Side-chain swaps in an antibody Fv against a PepSY-like protein

The starting design was an antibody Fv modelled against an acidic, largely beta-stranded surface of a putative beta-lactamase-inhibitor-like PepSY-like domain-containing protein from Flavobacteriaceae. Every structure and binding effect described here was computed, not measured.

Target: MKKVILSTCIALFSLGLVAQTNTTNLPSKAQDFIKQNFASLSVSEVKENSNWKIWEDDKYEVTLSNGIELDFNENGEIIEIDSKNNEAISLSVLPTNISSYLKENYPDAQVIGWEKQKNEQEVELADGTELEFDELGKFRRID

Starting design: VH: QVQLVQSGAEVKKPGASVKVSCKAFGYNFLKYQVHWVRQAPGQGLEWVGWIHPYTGITNYAQKFQGRVTMTRDTSISTAYMELSRLRSDDTAVYYCARSKGFRSALGIWGQGTMVTVSS VL: DIQMTQSPSSVSASVGDRVTIACRASESIDEKLNWYQQRPGKAPQLLIYAADDLKSGVPSRFSGSGSGTDFTLTINSLQPEDFATYYCQQSYTRRLTFGGGTKLEIK

Co-folded model of the target and the binder:
């Protein structure tokens, strides 16, 4: 009988120790965002949230090798970036209007959080400063 | 599955301190501010303050400035509120609650901790 | 700090009625107004955030409106479980403040 043929295809990878968390379950937009903005880091965890988190919009939570967390909606659009261990978030990964504002007004700031909500975006700096921007990235206020 | 579980009821004398704990389950404790809100018997809700577990930064209502200290232990996903120099009018149920974002709504609440201050 | 004034402080109504509860901020808070329901002996529960966004799982008979300083919570076709105390709360500043509450009673 030919049952042995099926089992020999299971192979293997001597590269298994290099293999990282499978990201193919993420929408292509989320995979592209990670590749474009965090190419030097690996993904250490992908968590898919159930619809039971009723008041949250994030569908996918991704943890990078340096502890940065990325939250994506069901369409793979980035909605939150958080530093888990006080790792600075590069300004280049933020929306352009926000990064330009921060470069001009907070040139030495360490960004540790960014979040997009219905009508606003929020940035958290390591010194506790909280900044609000509109949905297009125009500065509104300091809180 | 997401929940906040608080420590049990406390009875204190005037002048003492109380420390209430709030343990988080089912979510990343570091991502969300923890707020403390109290309610005296028959009265409304009164915001006490918040702590951001990630940064350790706090903000207190003016009324409690100098008497309240909020801390956390990230290794056990637990926030604490300590209120000192207790008075009889500090008798209340003390709630912890989680926000999303810094100025968002309080979507998840603990069960409350009754603190009674009496001679 | 921003003061939040609720009116009325209490209201009597019957099952099936429509009730409107008002909340006024002492200065503009944009749309940063939340509504909570508290049943007797229970912790508060979020109903509405950002003035008019229903928290998922909240019945559609609840609605919110307003921006700036004047906000309303409307409950259409009251149900027995809706008899509770309702609080508004601003999140415009770091120091959150609550309204004084509106107790909704049977009859």
């Amino acid at each position: 009988m030919k049952k042995v043929i099926l089992s020999t295809c299971i192979a293997l990878f001597s590269l298994g120790l290099v293999a990282q968390t499978n990201t193919t379950n993420l929408p292509s937009k989320a995979q592209d965002f990670i590749k474009q903005n965090f190419a030097s880091l690996s993904v250490s965890e992908v968590k898919e949230n159930s619809n039971w988190k009723i008041w949250e919009d994030d569908k996918y939570e991704v943890t990078l090798s340096n502890g940065i967390e990325l939250d994506f909606n069901e369409n793979g659009e980035i909605i939150e970036i958080d530093s888990k261990n006080n790792e600075a978030i590069s300004l280049s990964v933020l929306p352009t209007n926000i990064s330009s504002y921060l470069k001009e007004n907070y040139p030495d700031a360490q960004v540790i959080g960014w979040e997009k909500q219905k009508n606003e975006q929020e940035v958290e700096l390591a010194d506790g400063t909280e900044l609000e921007f509109d949905e297009l990235g125009k500065f509104r206020r300091i809180d | 599955q997401v929940q906040l579980v608080q420590s049990g009821a406390e009875v204190k004398k005037p002048g003492a301190s109380v420390k209430v704990s709030c343990k988080a389950f089912g979510y990343n404790f570091l991502k969300y501010q923890v707020h403390w809100v109290r309610q005296a018997p028959g009265q409304g809700l009164e915001w006490v303050g918040w702590i951001h577990p990630y940064t350790g930064i706090t903000n207190y209502a003016q009324k409690f400035q100098g008497r309240v200290t909020m801390t956390r232990d990230t290794s056990i996903s637990t926030a604490y509120m300590e209120l000192s120099r207790l008075r009889s009018d500090d008798t209340a149920v003390y709630y912890c609650a989680r926000s999303k974002g810094f100025r968002s709504a309080l979507g998840i609440w603990g069960q409350g901790t009754m603190v009674t201050v009496s001679s | 700090d921003i003061q939040m004034t609720q009116s009325p402080s209490s209201v009597s109504a019957s099952v099936g009625d429509r009730v409107t509860i008002a909340c006024r901020a002492s200065e503009s808070i944009d749309e940063k107004l939340n509504w909570y329901q508290q049943r007797p002996g229970k912790a508060p529960q979020l109903l509405i955030y950002a003035a008019d966004d229903l928290k998922s799982g909240v019945p559609s008979r609840f609605s919110g409106s307003g921006s700036g300083t004047d906000f309303t919570l409307t409950i259409n076709s009251l149900q027995p479980e809706d008899f509770a105390t309702y609080y508004c709360q601003q999140s415009y500043t770091r120091r959150l403040t609550f309204g004084g509450g509106t107790k909704l009673e049977i009859k």

HC and LC mark the binder's heavy and light chains, and residues without either label belong to the target. Numbering is sequential along each chain and follows no antibody scheme.

At the start, HC K31 formed salt bridges with target D71 and E80, HC Y54 lay against the stretch around K84, and HC F102 rested on E124 and E130. LC K32 paired with E120 and E132.

The first step was HC G101V, in CDR-H3, and it amounted to a predicted upgrade to binding. Glycine had only grazed E115, Q117 and E122, whereas valine packed against E124 and E130. HC K31 gained salt bridges to E69 and D82, and HC K100 to E115, although HC Y54 lost some contact. Glutamate has a nonpolar stem, and valine may have covered these stems while stiffening the loop. This variant became the parent sequence, the best design so far and the base for further swaps.

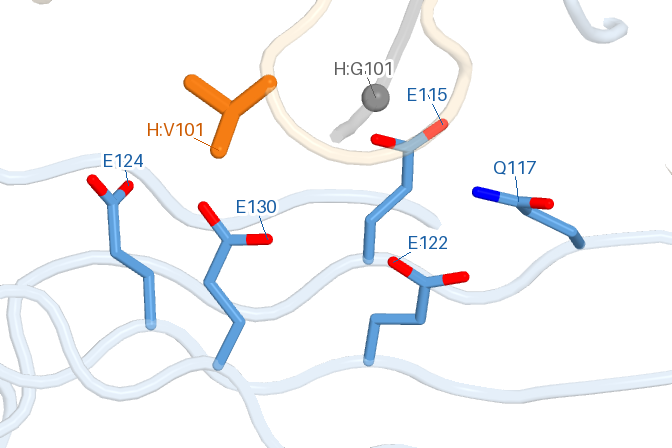
HC G101V near E115, Q117, E122, E124 and E130, with the old residue gray, the new one orange and target residues blue. Throughout, dashed lines are the polar contacts of just the one model drawn; the text goes by what most predictions agree on, which may be fewer bonds.

Relative to the parent sequence, HC K31Y in CDR-H1 made the predicted interaction far weaker. Lysine had formed salt bridges with E69, D71, E80 and D82, while the tyrosine variant could not be placed reliably. A neutral ring presumably left that acidic cluster without its countercharge. Lysine stayed.

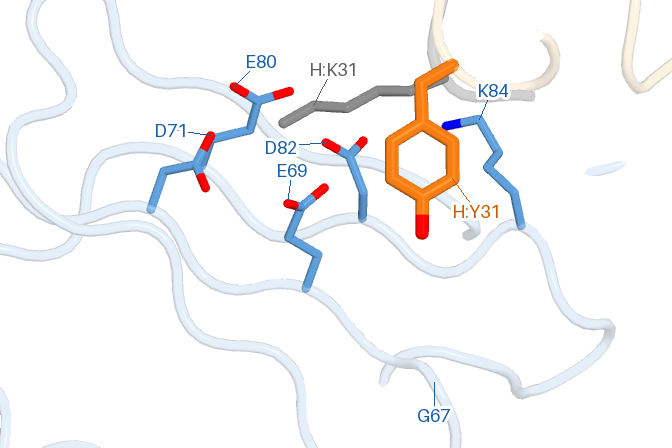
HC K31Y with target E69, D71, E80, D82 and K84.

Next came HC H52E in CDR-H2 with HC F102Y in CDR-H3. Predicted affinity worsened sharply, and both were dropped. Histidine had hydrogen-bonded to E124, and phenylalanine had lain across E115, E122, V123, E124 and E130. No dependable pose emerged afterwards. Glutamate may have repelled E124, or the added hydroxyl may have fitted poorly, but the step could not separate these effects.

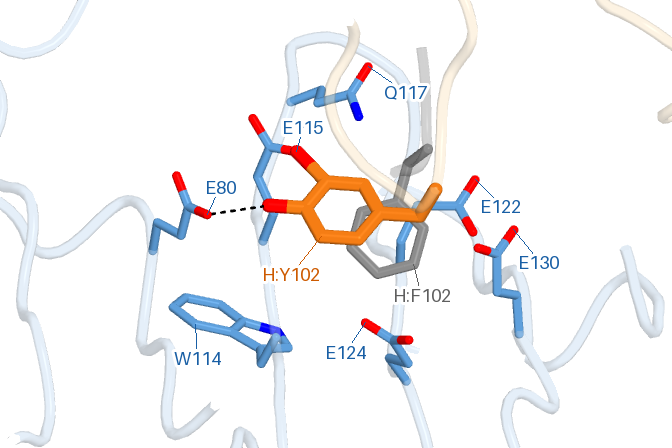
HC F102Y with target E115, Q117, E122, E124 and E130.

After HC N28I in CDR-H1 and HC V101L, computed binding was greatly reduced. Isoleucine replaced a hydrogen bond to E69 with packing against E69 and K84. Leucine, although larger than valine, only brushed E124 and E130, and HC K31 lost its bridges to E69 and D82. Either the missing polar group or leucine's different shape could have been responsible. Neither swap was kept.

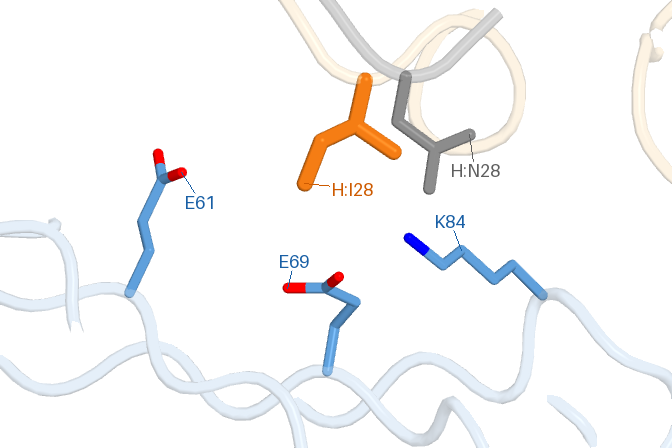
HC N28I with target E61, E69 and K84.

LC Y92W, in CDR-L3, was best thought of as neutral for predicted binding. Either ring leaned on R141, and the hydrogen bond to that residue came from the binder's backbone, which probably explained the tolerance. HC K100 and HC R103 lost contact with W55 at no evident net cost. The parent sequence kept tyrosine.

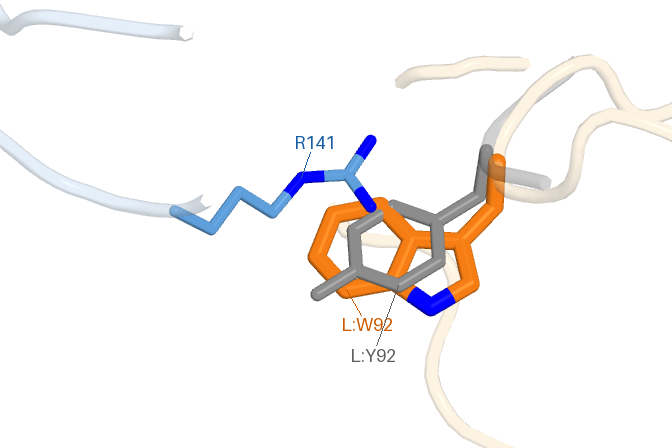
LC Y92W beside target R141.

Compared with the parent sequence, HC R103W in CDR-H3 weakened the modelled interaction. In that parent, arginine had formed a salt bridge with E115, hydrogen-bonded to the W55 backbone and packed against W55 and Q117. Tryptophan retained only the W55 packing, so its bulk apparently did not repay what was lost. It was set aside.

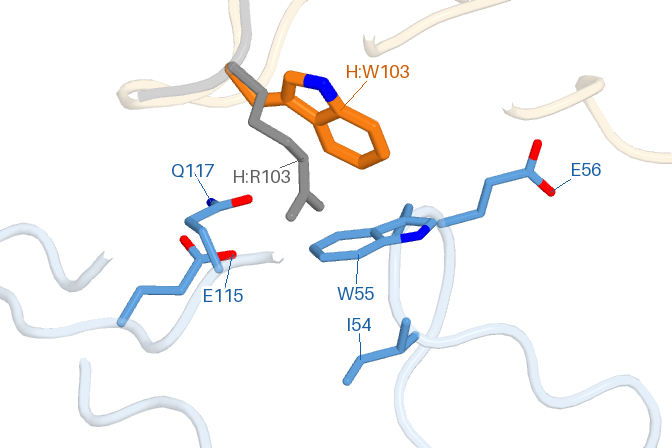
HC R103W with target I54, W55, E56, E115 and Q117.

The following step was HC I57L, in CDR-H2, and predicted affinity was maintained. Both isomers merely skirted D127 and G128, suggesting that little depended on their branching. Elsewhere, LC K55 picked up contact with W55 as HC K100 lost it. Isoleucine remained.

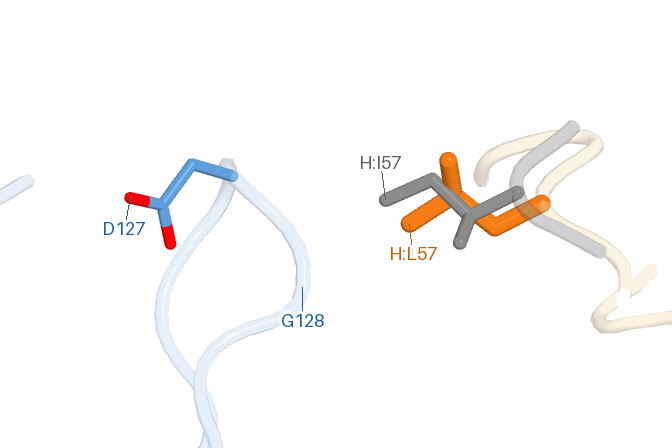
HC I57L beside target D127 and G128.

With HC Y54H in CDR-H2 and HC V101E together, binding was predicted to fall. Tyrosine had packed against K84 and I112 and hydrogen-bonded to the N86 backbone, whereas histidine engaged only K84. The new glutamate sat near the like charges of D82 and E124, and HC K31 lost its hold on E69 and D82. Repulsion and the smaller ring were both plausible causes, and the pair was discarded.

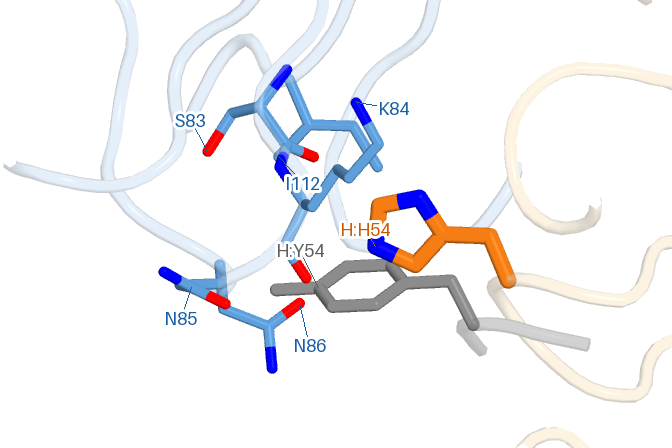
HC Y54H with target S83, K84, N85, N86 and I112.

HC V101N, made alone, amounted to a large downgrade in predicted binding. Valine had rested on E124 and E130, but the asparagine variant gave no trustworthy pose. Since these side chains are similar in size, the result suggested that valine's nonpolar surface or its branching next to the backbone mattered. That reading also fitted the glycine, leucine and glutamate variants, none of which offered both features. Valine stayed.

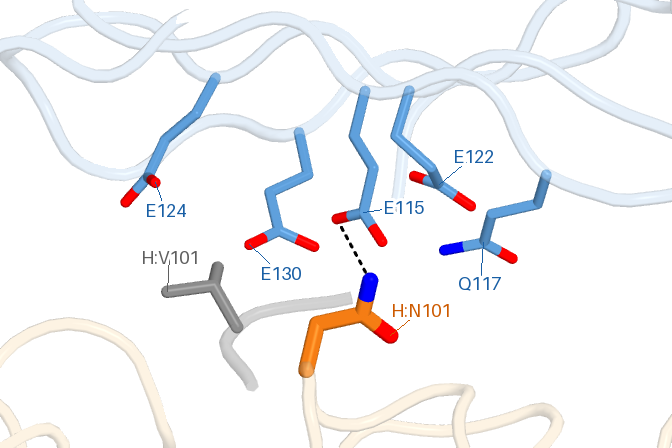
HC V101N with target E115, Q117, E122, E124 and E130.

Against the parent sequence, HC L30A in CDR-H1 with HC F102L made the computed interaction much weaker. HC L30 had scarcely reached K84, while HC F102 had covered E115, E122, V123, E124 and E130. The variant's placement was too uncertain to interpret. Losing the broad aromatic face was a reasonable explanation, but alanine could also have contributed. Neither swap went forward.

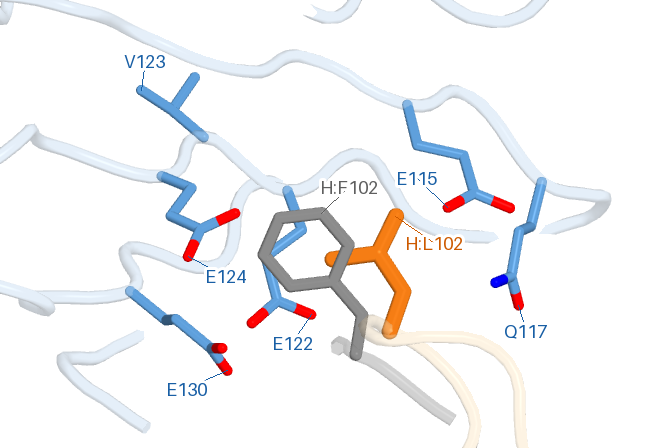
HC F102L with target E115, Q117, E122, V123, E124 and E130.

Then came HC R103L with the framework swap LC Y49R, and predicted affinity improved. Leucine kept the packing against Q117 but gave up arginine's contacts with E115 and W55. LC R49 lay against W55, as tyrosine had, and LC K55 replaced HC K100 on that ring. These contacts did not readily explain the gain. Unlike HC R103W, the pair preserved the binder's net charge, which may have suited an acidic target, but neither swap could be credited alone. Both entered the parent sequence.

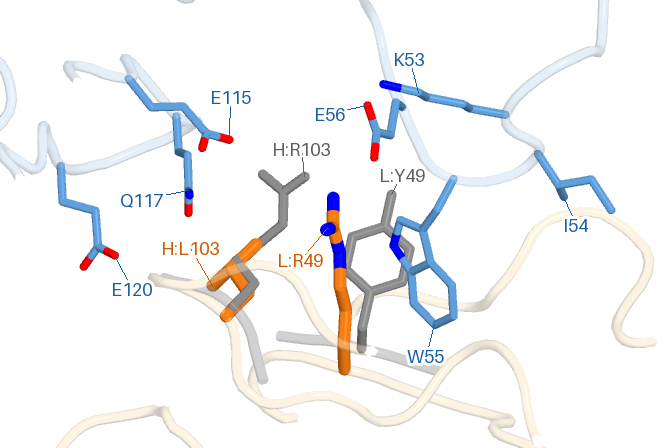
HC R103L and LC Y49R with target I54, W55, E56, E115 and Q117.

Following HC Y32W, in CDR-H1, expected binding dropped steeply. Tyrosine had hardly met E56, while tryptophan packed against it, so the contacts did not account for the loss. The larger ring may have crowded its neighbors. Added contact was no guarantee of a better prediction, and tyrosine was retained.

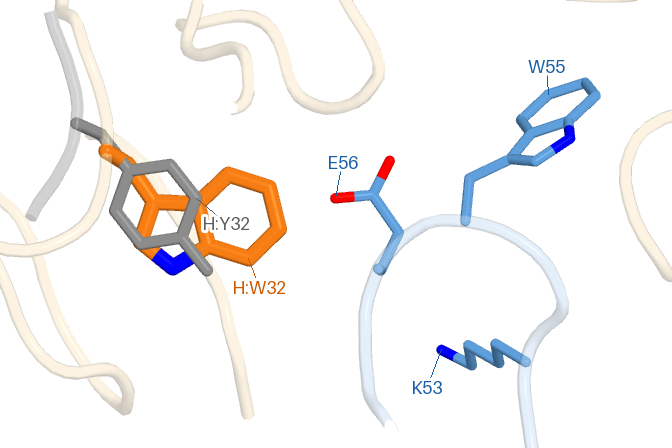
HC Y32W with target K53, W55 and E56.

HC S104R, in CDR-H3, counted as an upgrade to predicted binding. Serine had made no lasting target contact in the parent sequence, whereas arginine formed a salt bridge with E130. A long, positive side chain seemed to put an idle position to use, outweighing the loss of LC R94 packing against D143. The swap joined the parent sequence.

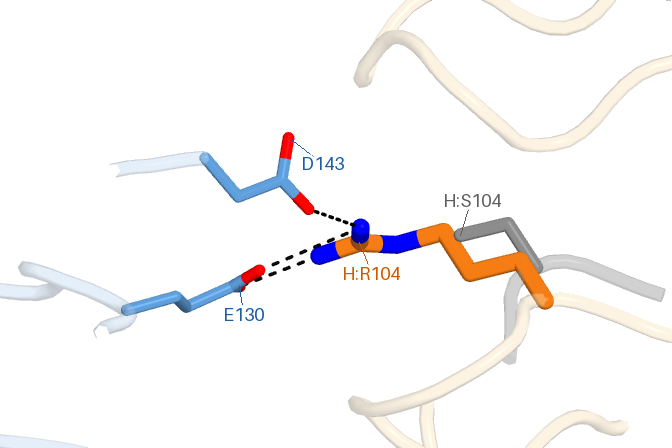
HC S104R with target E130 and D143.

Relative to that parent, LC E31R with LC K32Y, both in CDR-L1, made the predicted interaction weaker. Arginine removed a negative charge near E120 but found no steady partner. Tyrosine packed against E120 and replaced lysine's salt bridges to E120 and E132 with hydrogen bonds, while HC V101 lost its packing against E124. The lost ion pairs may have cost more than the relief of repulsion returned, though the swaps were not tested separately. Both were dropped.

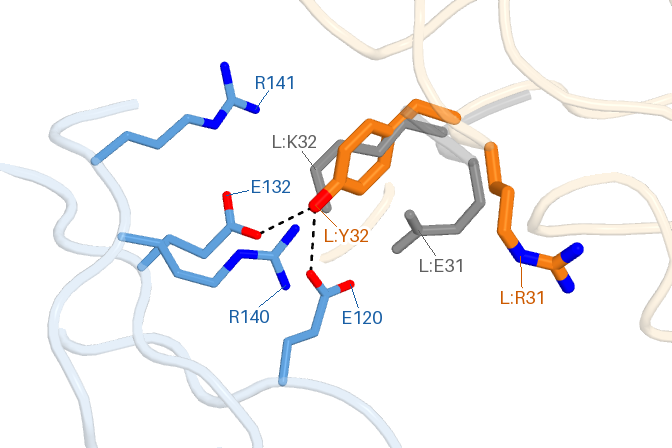
LC E31R and LC K32Y with target E120, E132, R140 and R141.

The best design overall carried HC G101V, HC R103L, HC S104R and LC Y49R. It was predicted to bind far better than the start, and its interface was modelled with confidence.

Final design: VH: QVQLVQSGAEVKKPGASVKVSCKAFGYNFLKYQVHWVRQAPGQGLEWVGWIHPYTGITNYAQKFQGRVTMTRDTSISTAYMELSRLRSDDTAVYYCARSKVFLRALGIWGQGTMVTVSS VL: DIQMTQSPSSVSASVGDRVTIACRASESIDEKLNWYQQRPGKAPQLLIRAADDLKSGVPSRFSGSGSGTDFTLTINSLQPEDFATYYCQQSYTRRLTFGGGTKLEIK

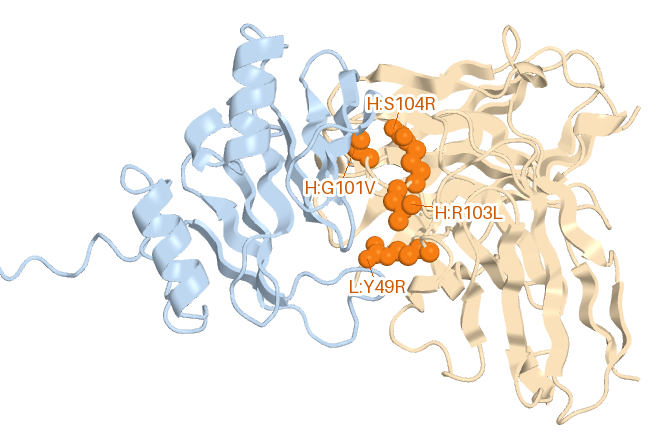
The final complex, with the target pale blue, the binder pale orange and side chains that differ from the start as orange spheres.

The predictions favored positive side chains placed within reach of the target's carboxylates: HC K31 at E69, D71, E80 and D82, and HC R104 at E130. In the final model, HC R98 and HC K100 also paired with E56, and LC K32 with E120 and E132. Among these charges, the predictions favored a compact, branched, nonpolar residue at HC 101. They supported keeping the rings of HC F102 and HC Y54 and the hydrogen bonds of HC N28 and HC H52, though only through paired swaps. Leucine at HC 103 was favored together with arginine at LC 49, while HC 57 and LC 92 tolerated similar side chains. The changes to avoid, by these predictions, were removing well-paired lysines, adding acids near E124, and putting tryptophan at HC 32 or HC 103.